The target was the Trk system potassium uptake protein TrkA from Actinomycetota.

Target sequence: MHVIIAGCGRVGSSLSLSLDRLGHSVVVVDKDSKAFEKLKSSFKGKKLRGFVFDRKTLEEAGIKDADAFAAVTSGDNSNIVSARVAREHYRVPTVVARIYDPRRAQVYQRLGIQTVATVRWTTDQTLRVLIPEEVPVEHTIENGEVVIMTMAAPPELVGKPALSFDEEGRRRVVALSRFGVPRVPDASLTVQEGDILHLSTERARASEVVKELKAAAGGTQ

Starting nanobody, numbered sequentially along the chain: QVQLVESGGGLVQPGGSLRLSCAASGFTSSIMYAGWYRQAPGKQRELVARFLGTDVHEYADSVKGRFTISGDNAKNTVYLQMNSLKPEDTAVYYCNAEDNKRLDGGKLAAYWGQGTQVTVSS

A model of the two together, with the target as the first chain:
Amino acid sequence: MHVIIAGCGRVGSSLSLSLDRLGHSVVVVDKDSKAFEKLKSSFKGKKLRGFVFDRKTLEEAGIKDADAFAAVTSGDNSNIVSARVAREHYRVPTVVARIYDPRRAQVYQRLGIQTVATVRWTTDQTLRVLIPEEVPVEHTIENGEVVIMTMAAPPELVGKPALSFDEEGRRRVVALSRFGVPRVPDASLTVQEGDILHLSTERARASEVVKELKAAAGGTQ
Amino acid sequence: QVQLVESGGGLVQPGGSLRLSCAASGFTSSIMYAGWYRQAPGKQRELVARFLGTDVHEYADSVKGRFTISGDNAKNTVYLQMNSLKPEDTAVYYCNAEDNKRLDGGKLAAYWGQGTQVTVSS
Repeated sequence: MHVIIAGCGRVGSSLSLSLDRLGHSVVVVDKDSKAFEKLKSSFKGKKLRGFVFDRKTLEEAGIKDADAFAAVTSGDNSNIVSARVAREHYRVPTVVARIYDPRRAQVYQRLGIQTVATVRWTTDQTLRVLIPEEVPVEHTIENGEVVIMTMAAPPELVGKPALSFDEEGRRRVVALSRFGVPRVPDASLTVQEGDILHLSTERARASEVVKELKAAAGGTQ
Repeated sequence: QVQLVESGGGLVQPGGSLRLSCAASGFTSSIMYAGWYRQAPGKQRELVARFLGTDVHEYADSVKGRFTISGDNAKNTVYLQMNSLKPEDTAVYYCNAEDNKRLDGGKLAAYWGQGTQVTVSS
């Protein structure tokens, strides 16, 4: 793939290094040549100094033949402008923009630009650490009707098989994390105090499932 | 108050030239997305030229090579230079521009001018 990375900050340099390691053709663009120091000598792609929305810079980066474009500068306006140019004029098949303001992000998603809501993501991850019992949804499957939720293992389940938690048509234990190490449970995996459960369930039932599990001392039957 | 005001229309002979101007006021940022549209009597409004970002331009096939869109960020003004005019170019010409930093009802804040008449006739 030929990928253009607009912005060589912390996100842009990390993306560029990752794509380069995977063997993709990478061009990273930044207005400040000092930003390229984050790429280190192992980076084999092209570094291009310029403005990410400038036609000459984008065409020198190979945007006419690009398979993907990622707008990951620190500024929402620069990301929006460059992503819209990439999507609307150059018809790049995959365009992603980092947009801080979630209201603006929704607008550009309707225009065919994938967006990354950095503030919402960071907030959600931080809340899961601070108040894990009150932020149960970790991931949403496709249209949002099935979710992966996270909860602390209730004391009533300590010593019982993790898979005894499964209830056909309602929930399934997809993983168990112990001291930050996730594993896929087998029939022999027993719940210990402090374990974190990762469950599939319906969105409408996520709070109900949490209440049922906390109330049930052995109540998967 | 956000406002777009077109000027420069008029009557011109075939082969002549006109320059349309679209002056913007009340925008919160530089104009990065603007276009000229036209509507002939009994027809739908159609895109003539569009300018994206700083220097990316798009043209309808019917006007390529004859019309040039440009912008002046210092004046918040968008121009359409129309050369080699044909009777088929006769229409009301409308300016459209987006305020990149403003949303209106969860949508991009886009504005239209009132239009300026261009008539190309012998």

All structures and effects on binding were predicted by computation, and none was measured experimentally.

Predicted affinity after E58D+K107Y was reduced relative to the starting design, which remained the reference. Binder E58 in CDR2 had hydrogen-bonded to target H89 and rested against it, while K107 in CDR3 had only grazed target V107. The variant could not be placed reliably on the target, and the effects of the two substitutions could not be separated.

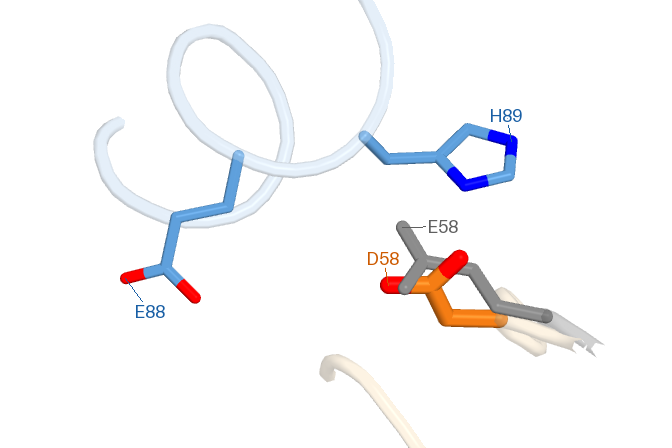
E58D near target E88 and H89, with the old side chain in gray, the new one in orange and target residues in blue. In every panel, a dashed line is a polar contact in that particular model; the discussion ignores those that don't recur across predictions.

The binder carrying L52Y+L103I was predicted to outperform the reference by a wide margin, and replaced it. In CDR2, leucine had scarcely reached target V85, E88 and H89, whereas tyrosine lay against all three. In CDR3, isoleucine kept the contacts with target R103 and R104 and added target V107. Fuller coverage of these helical surfaces probably outweighed the losses, which included the salt bridge from binder R50 to target E88 and the hydrogen bond from binder E58 to target H89.

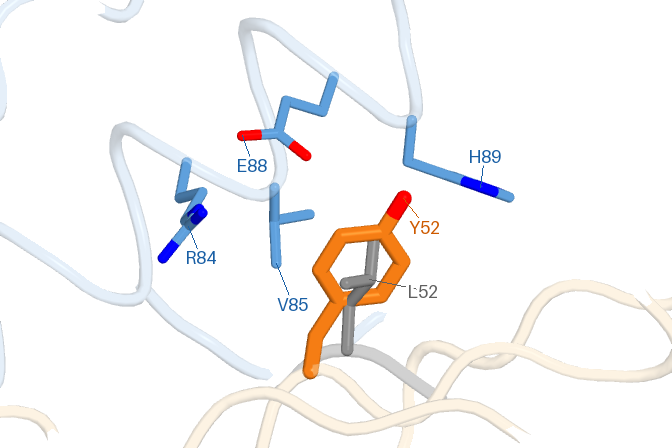
L52Y beside target R84, V85, E88 and H89.

The Y52L+N100T variant was computed to bind less strongly than the reference. Leucine retained target V85 but gave up E88 and H89. In CDR3, a hydrogen bond from N100 to target Y108 gave way to bonds from threonine to target N77 and, through the backbone, R104. Binder R50 and E58 regained their polar contacts, which apparently did not make up for the loss of the tyrosine, the asparagine or both.

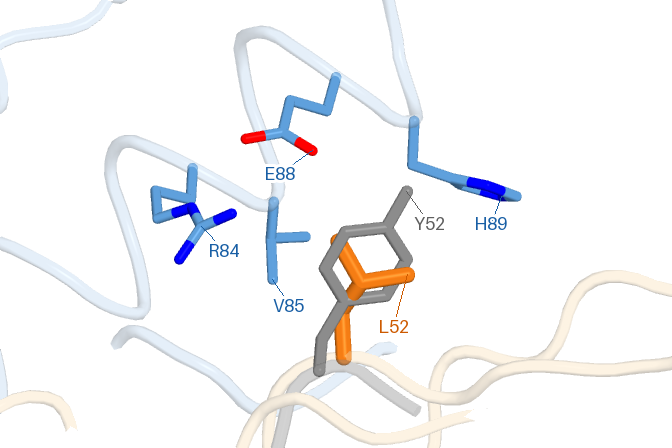
Y52L beside target R84, V85, E88 and H89.

Y52G greatly weakened predicted binding. Glycine left no side chain to cover target V85, E88 and H89, and no dependable binding geometry emerged. This single substitution suggested that the ring was an important support, although added loop flexibility may also have contributed.

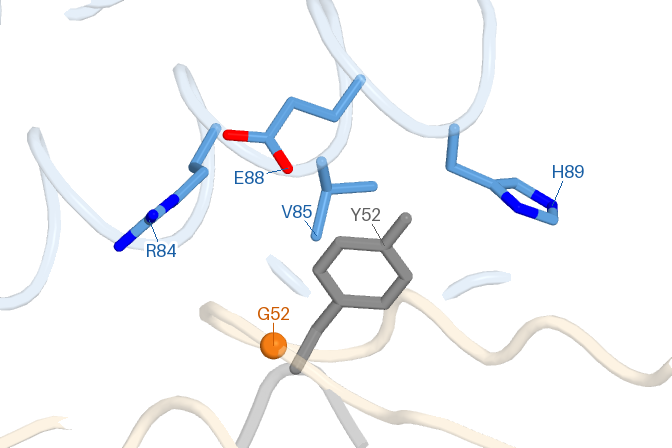
Y52G laid onto the earlier design's pose, with target R84, V85, E88 and H89.

The modelled complex with the M32D+Y52W variant was much less tight than that with the reference. M32 in CDR1 had lain against target N77 and V81, and binder Y52 against target V85, E88 and H89. The new contacts were uncertain, but a carboxylate beside valine or an oversized indole could each have been unfavorable.

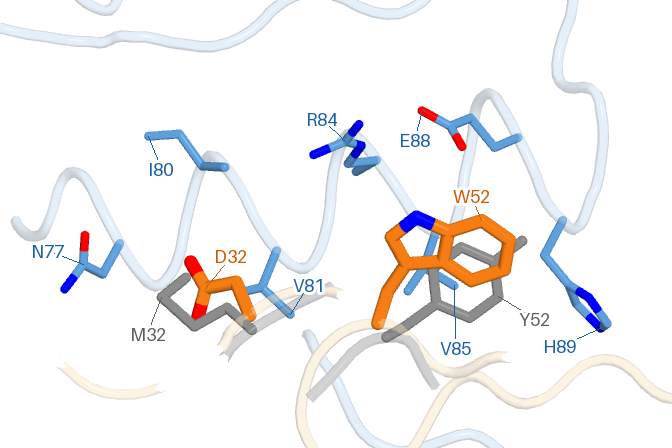
M32D+Y52W laid onto the earlier design's pose, with target N77, V81, V85, E88 and H89.

Predicted binding of the M32H+T54F variant was far weaker than that of the reference. A polar ring replaced the flexible methionine beside target N77 and V81, and a bulky ring replaced the CDR2 threonine that met target loop residue F53. Either might have fitted poorly, but the model gave no trustworthy arrangement to examine.

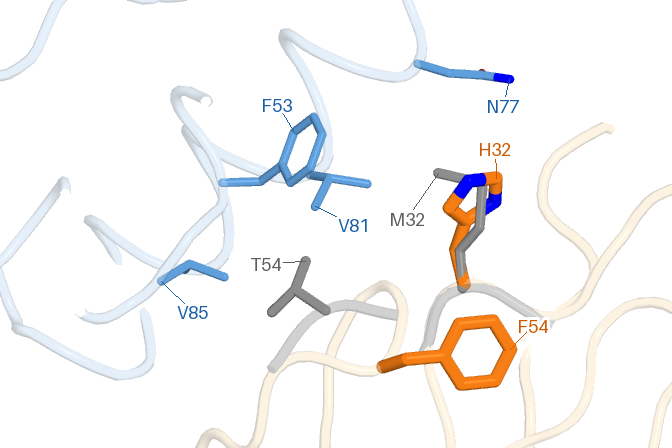
M32H+T54F laid onto the earlier design's pose, with target F53, N77, V81 and V85.

Computed affinity after M32T+K107N was improved, and both substitutions were carried forward. Threonine kept the contact with target V81 but not N77. Asparagine brushed target V107 and R110, where lysine had made no consistent contact, and binder N100 lost its hydrogen bond to target Y108. These changes did not readily explain the gain.

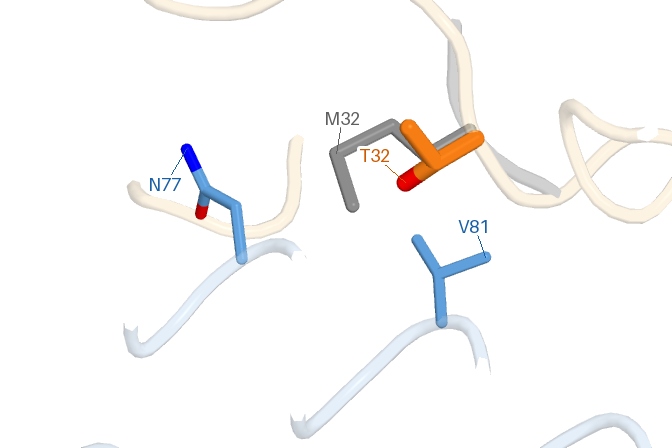
M32T beside target N77 and V81.

The binder carrying N100E+I103V was predicted to underperform the new reference. Binder N100 had hydrogen-bonded to target R104 through both backbone and side chain; glutamate formed a salt bridge there and a hydrogen bond to target Y108. The shorter valine, however, lost target R103 and R104 and hardly reached V107, while binder T32 parted from target V81. The lost packing plausibly cost more than the charge pair returned.

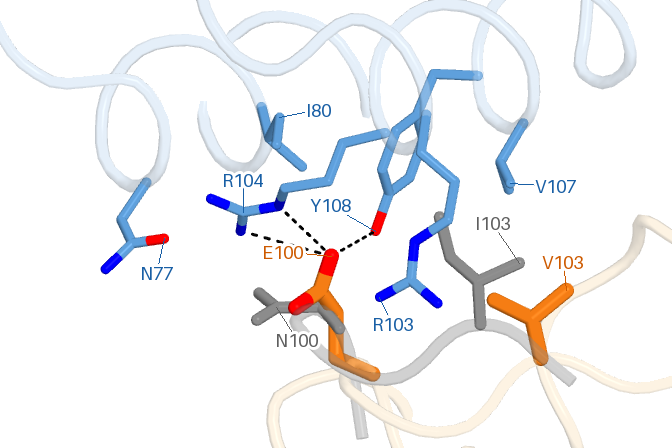
N100E+I103V with target N77, R103, R104, V107 and Y108.

The T54L+I103L variant was computed to bind far less strongly than the reference. Binder T54 had touched target F53, and I103 had spanned target R103, R104 and V107, but the variant's position was unresolved. Leucine at binder position 103 had been accommodated in the starting design, so T54L was the likelier cause of that uncertainty, though it was not tested alone.

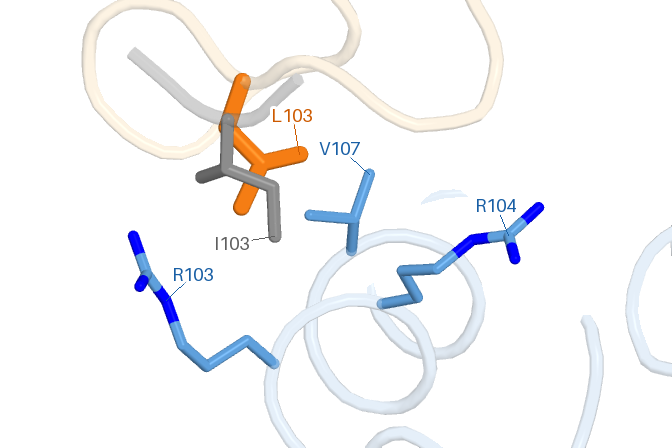
I103L beside target R103, R104 and V107.

H57F sharply weakened predicted binding. This CDR2 histidine had made only glancing contact with target H89, yet with phenylalanine no reliable complex was obtained. The contacts did not account for so large an effect.

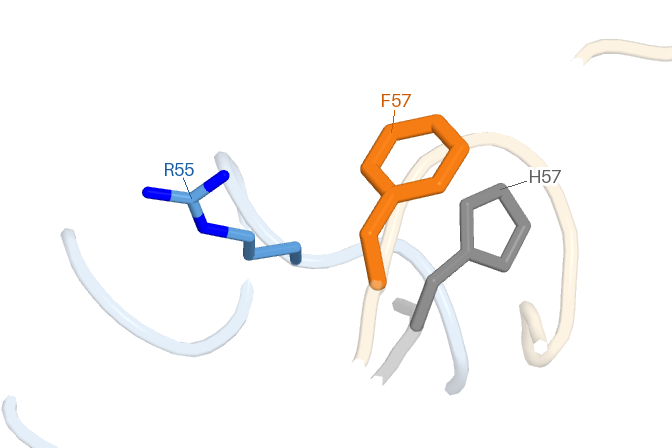
H57F with target R55.

The modelled complex with the N100W variant was less tight than that with the reference. Tryptophan settled against target N77, but the hydrogen bonds to target R104 disappeared, as did the contact between binder T32 and target V81. The indole seemed to gain its own contact at the expense of polar bonding and neighboring packing.

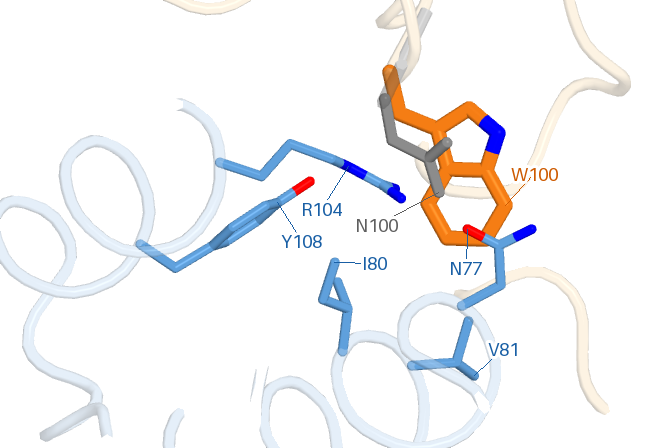
N100W among target N77, I80, V81, R104 and Y108.

Predicted binding of the Y52R+T54P variant was much weaker than that of the reference. Binder Y52 had covered target R84, V85, E88 and H89, and T54 had met target F53; neither replacement could be located with confidence. Arginine may have been repelled by target R84, or proline may have distorted CDR2.

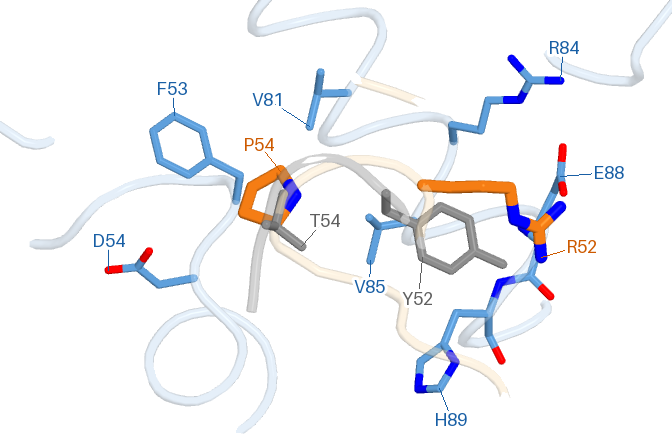
Y52R+T54P laid onto the earlier design's pose, with target F53, R84, V85, E88 and H89.

Expected affinity after L108D was greatly reduced. This CDR3 leucine had nestled against target V107 and Y108, and the variant had no well-defined binding mode. Aspartate probably suited this largely nonpolar patch poorly, since a charge is costly to remove from water.

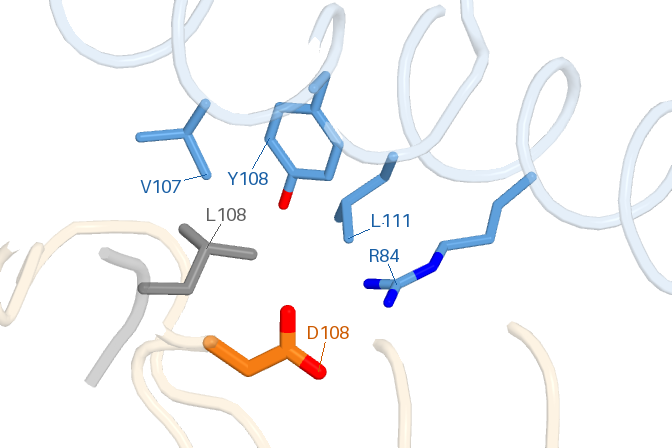
L108D laid onto the earlier design's pose, with target R84, V107, Y108 and L111.

The binder carrying V56L was predicted to fall far short of the reference. Both side chains at this CDR2 position touched target R55, V85 and H89, but with leucine present, binder Y52 lost its contact with target E88. The longer side chain may have displaced the tyrosine, although that only partly explained the size of the drop.

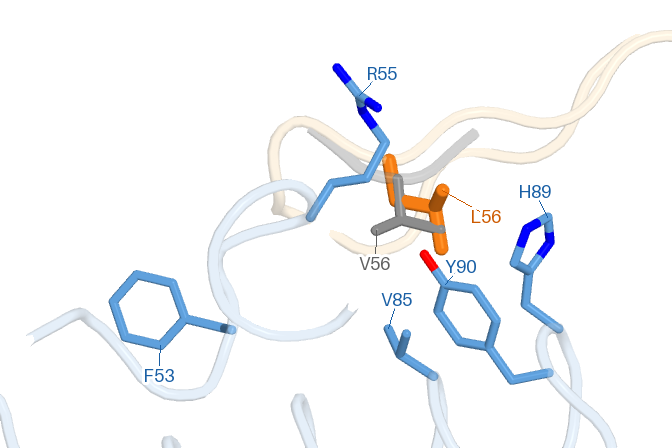
V56L among target F53, R55, V85, H89 and Y90.

The T54Q+N100Y variant was computed to bind much less strongly than the reference. Binder T54 had rested on target F53, and binder N100 had hydrogen-bonded to target R104. Both replacements were larger and may have crowded the interface, but the modelled arrangement was too uncertain to show this or to single out either substitution.

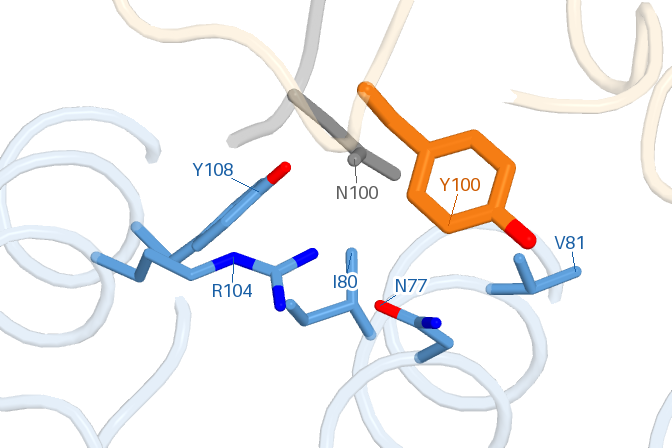
N100Y among target N77, I80, V81, R104 and Y108.

E58D improved predicted binding, and the variant became the reference. Glutamate had merely rested against target H89, whereas aspartate hydrogen-bonded to it, perhaps because the shorter chain positioned the carboxylate better. The earlier loss with E58D+K107Y may therefore have reflected K107Y or the different surrounding sequence, which lacked binder Y52.

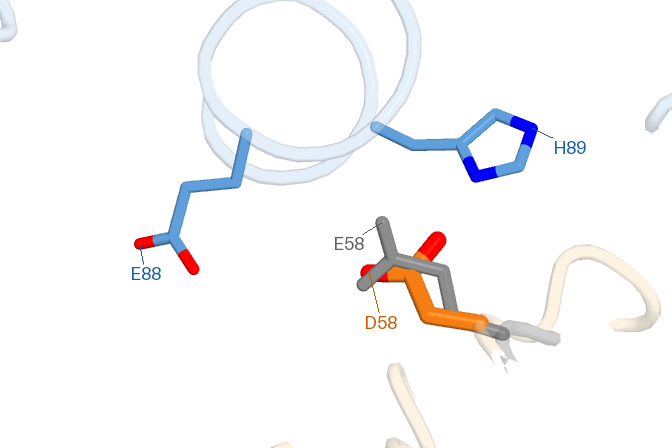
E58D near target E88 and H89.

The modelled complex with the Y33G variant was far less tight than that with the reference. This CDR1 tyrosine had lain against target R84 and E88 and hydrogen-bonded to the latter, whereas glycine made no lasting contact. Binder R50 formed a salt bridge with target E88 but also came near the like charge of target R84, and binder T32 and V56 lost target V81 and Y90, respectively. The ring apparently supported its neighbors' contacts as well as making its own.

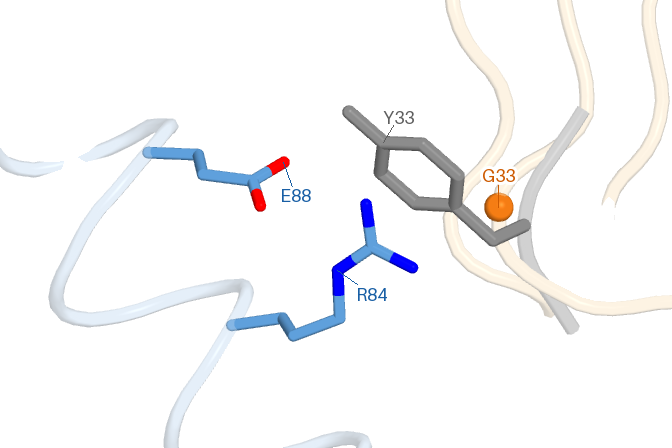
Y33G beside target R84 and E88.

The best design overall carried M32T+L52Y+E58D+L103I+K107N. It was predicted to bind far better than the starting nanobody, and its interface was modelled with confidence.

Final sequence: QVQLVESGGGLVQPGGSLRLSCAASGFTSSITYAGWYRQAPGKQRELVARFYGTDVHDYADSVKGRFTISGDNAKNTVYLQMNSLKPEDTAVYYCNAEDNKRIDGGNLAAYWGQGTQVTVSS

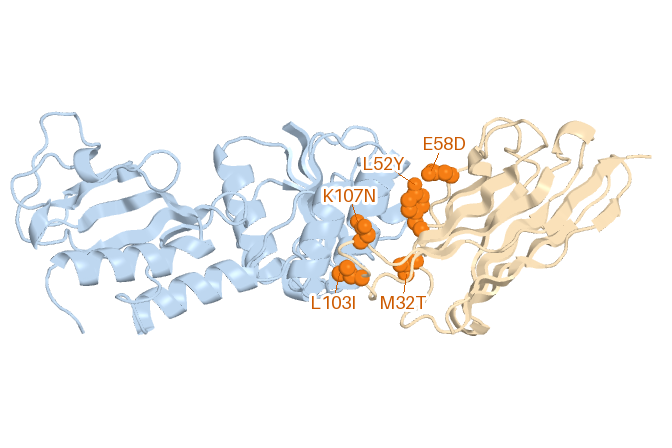
The whole final complex, with the target in pale blue, the binder in pale orange and the side chains that differ from the start as orange spheres.

The predictions favored a binder that covered the target's helices with closely fitted side chains. Tyrosines at binder positions 33 and 52 together spanned target R84, V85, E88 and H89, with a compact valine at position 56 alongside. In CDR3, branched nonpolar residues were favored: isoleucine at 103 against target R103, R104 and V107, and leucine at 108 against target V107 and Y108. Threonines at binder positions 32 and 54 met target V81 and F53, although neither position was varied alone. Polar links completed the interface, from binder D58 to target H89, binder N100 to target R104 and the unvaried binder E98 to target R84.

The predictions disfavored removing either tyrosine ring, placing aspartate at binder position 108, lengthening the valine at 56 or putting phenylalanine at 57. Every variant with a larger side chain at binder position 54 or 100 also fared worse, though most carried a second substitution. Salt bridges gained at the expense of packing did not improve predicted binding.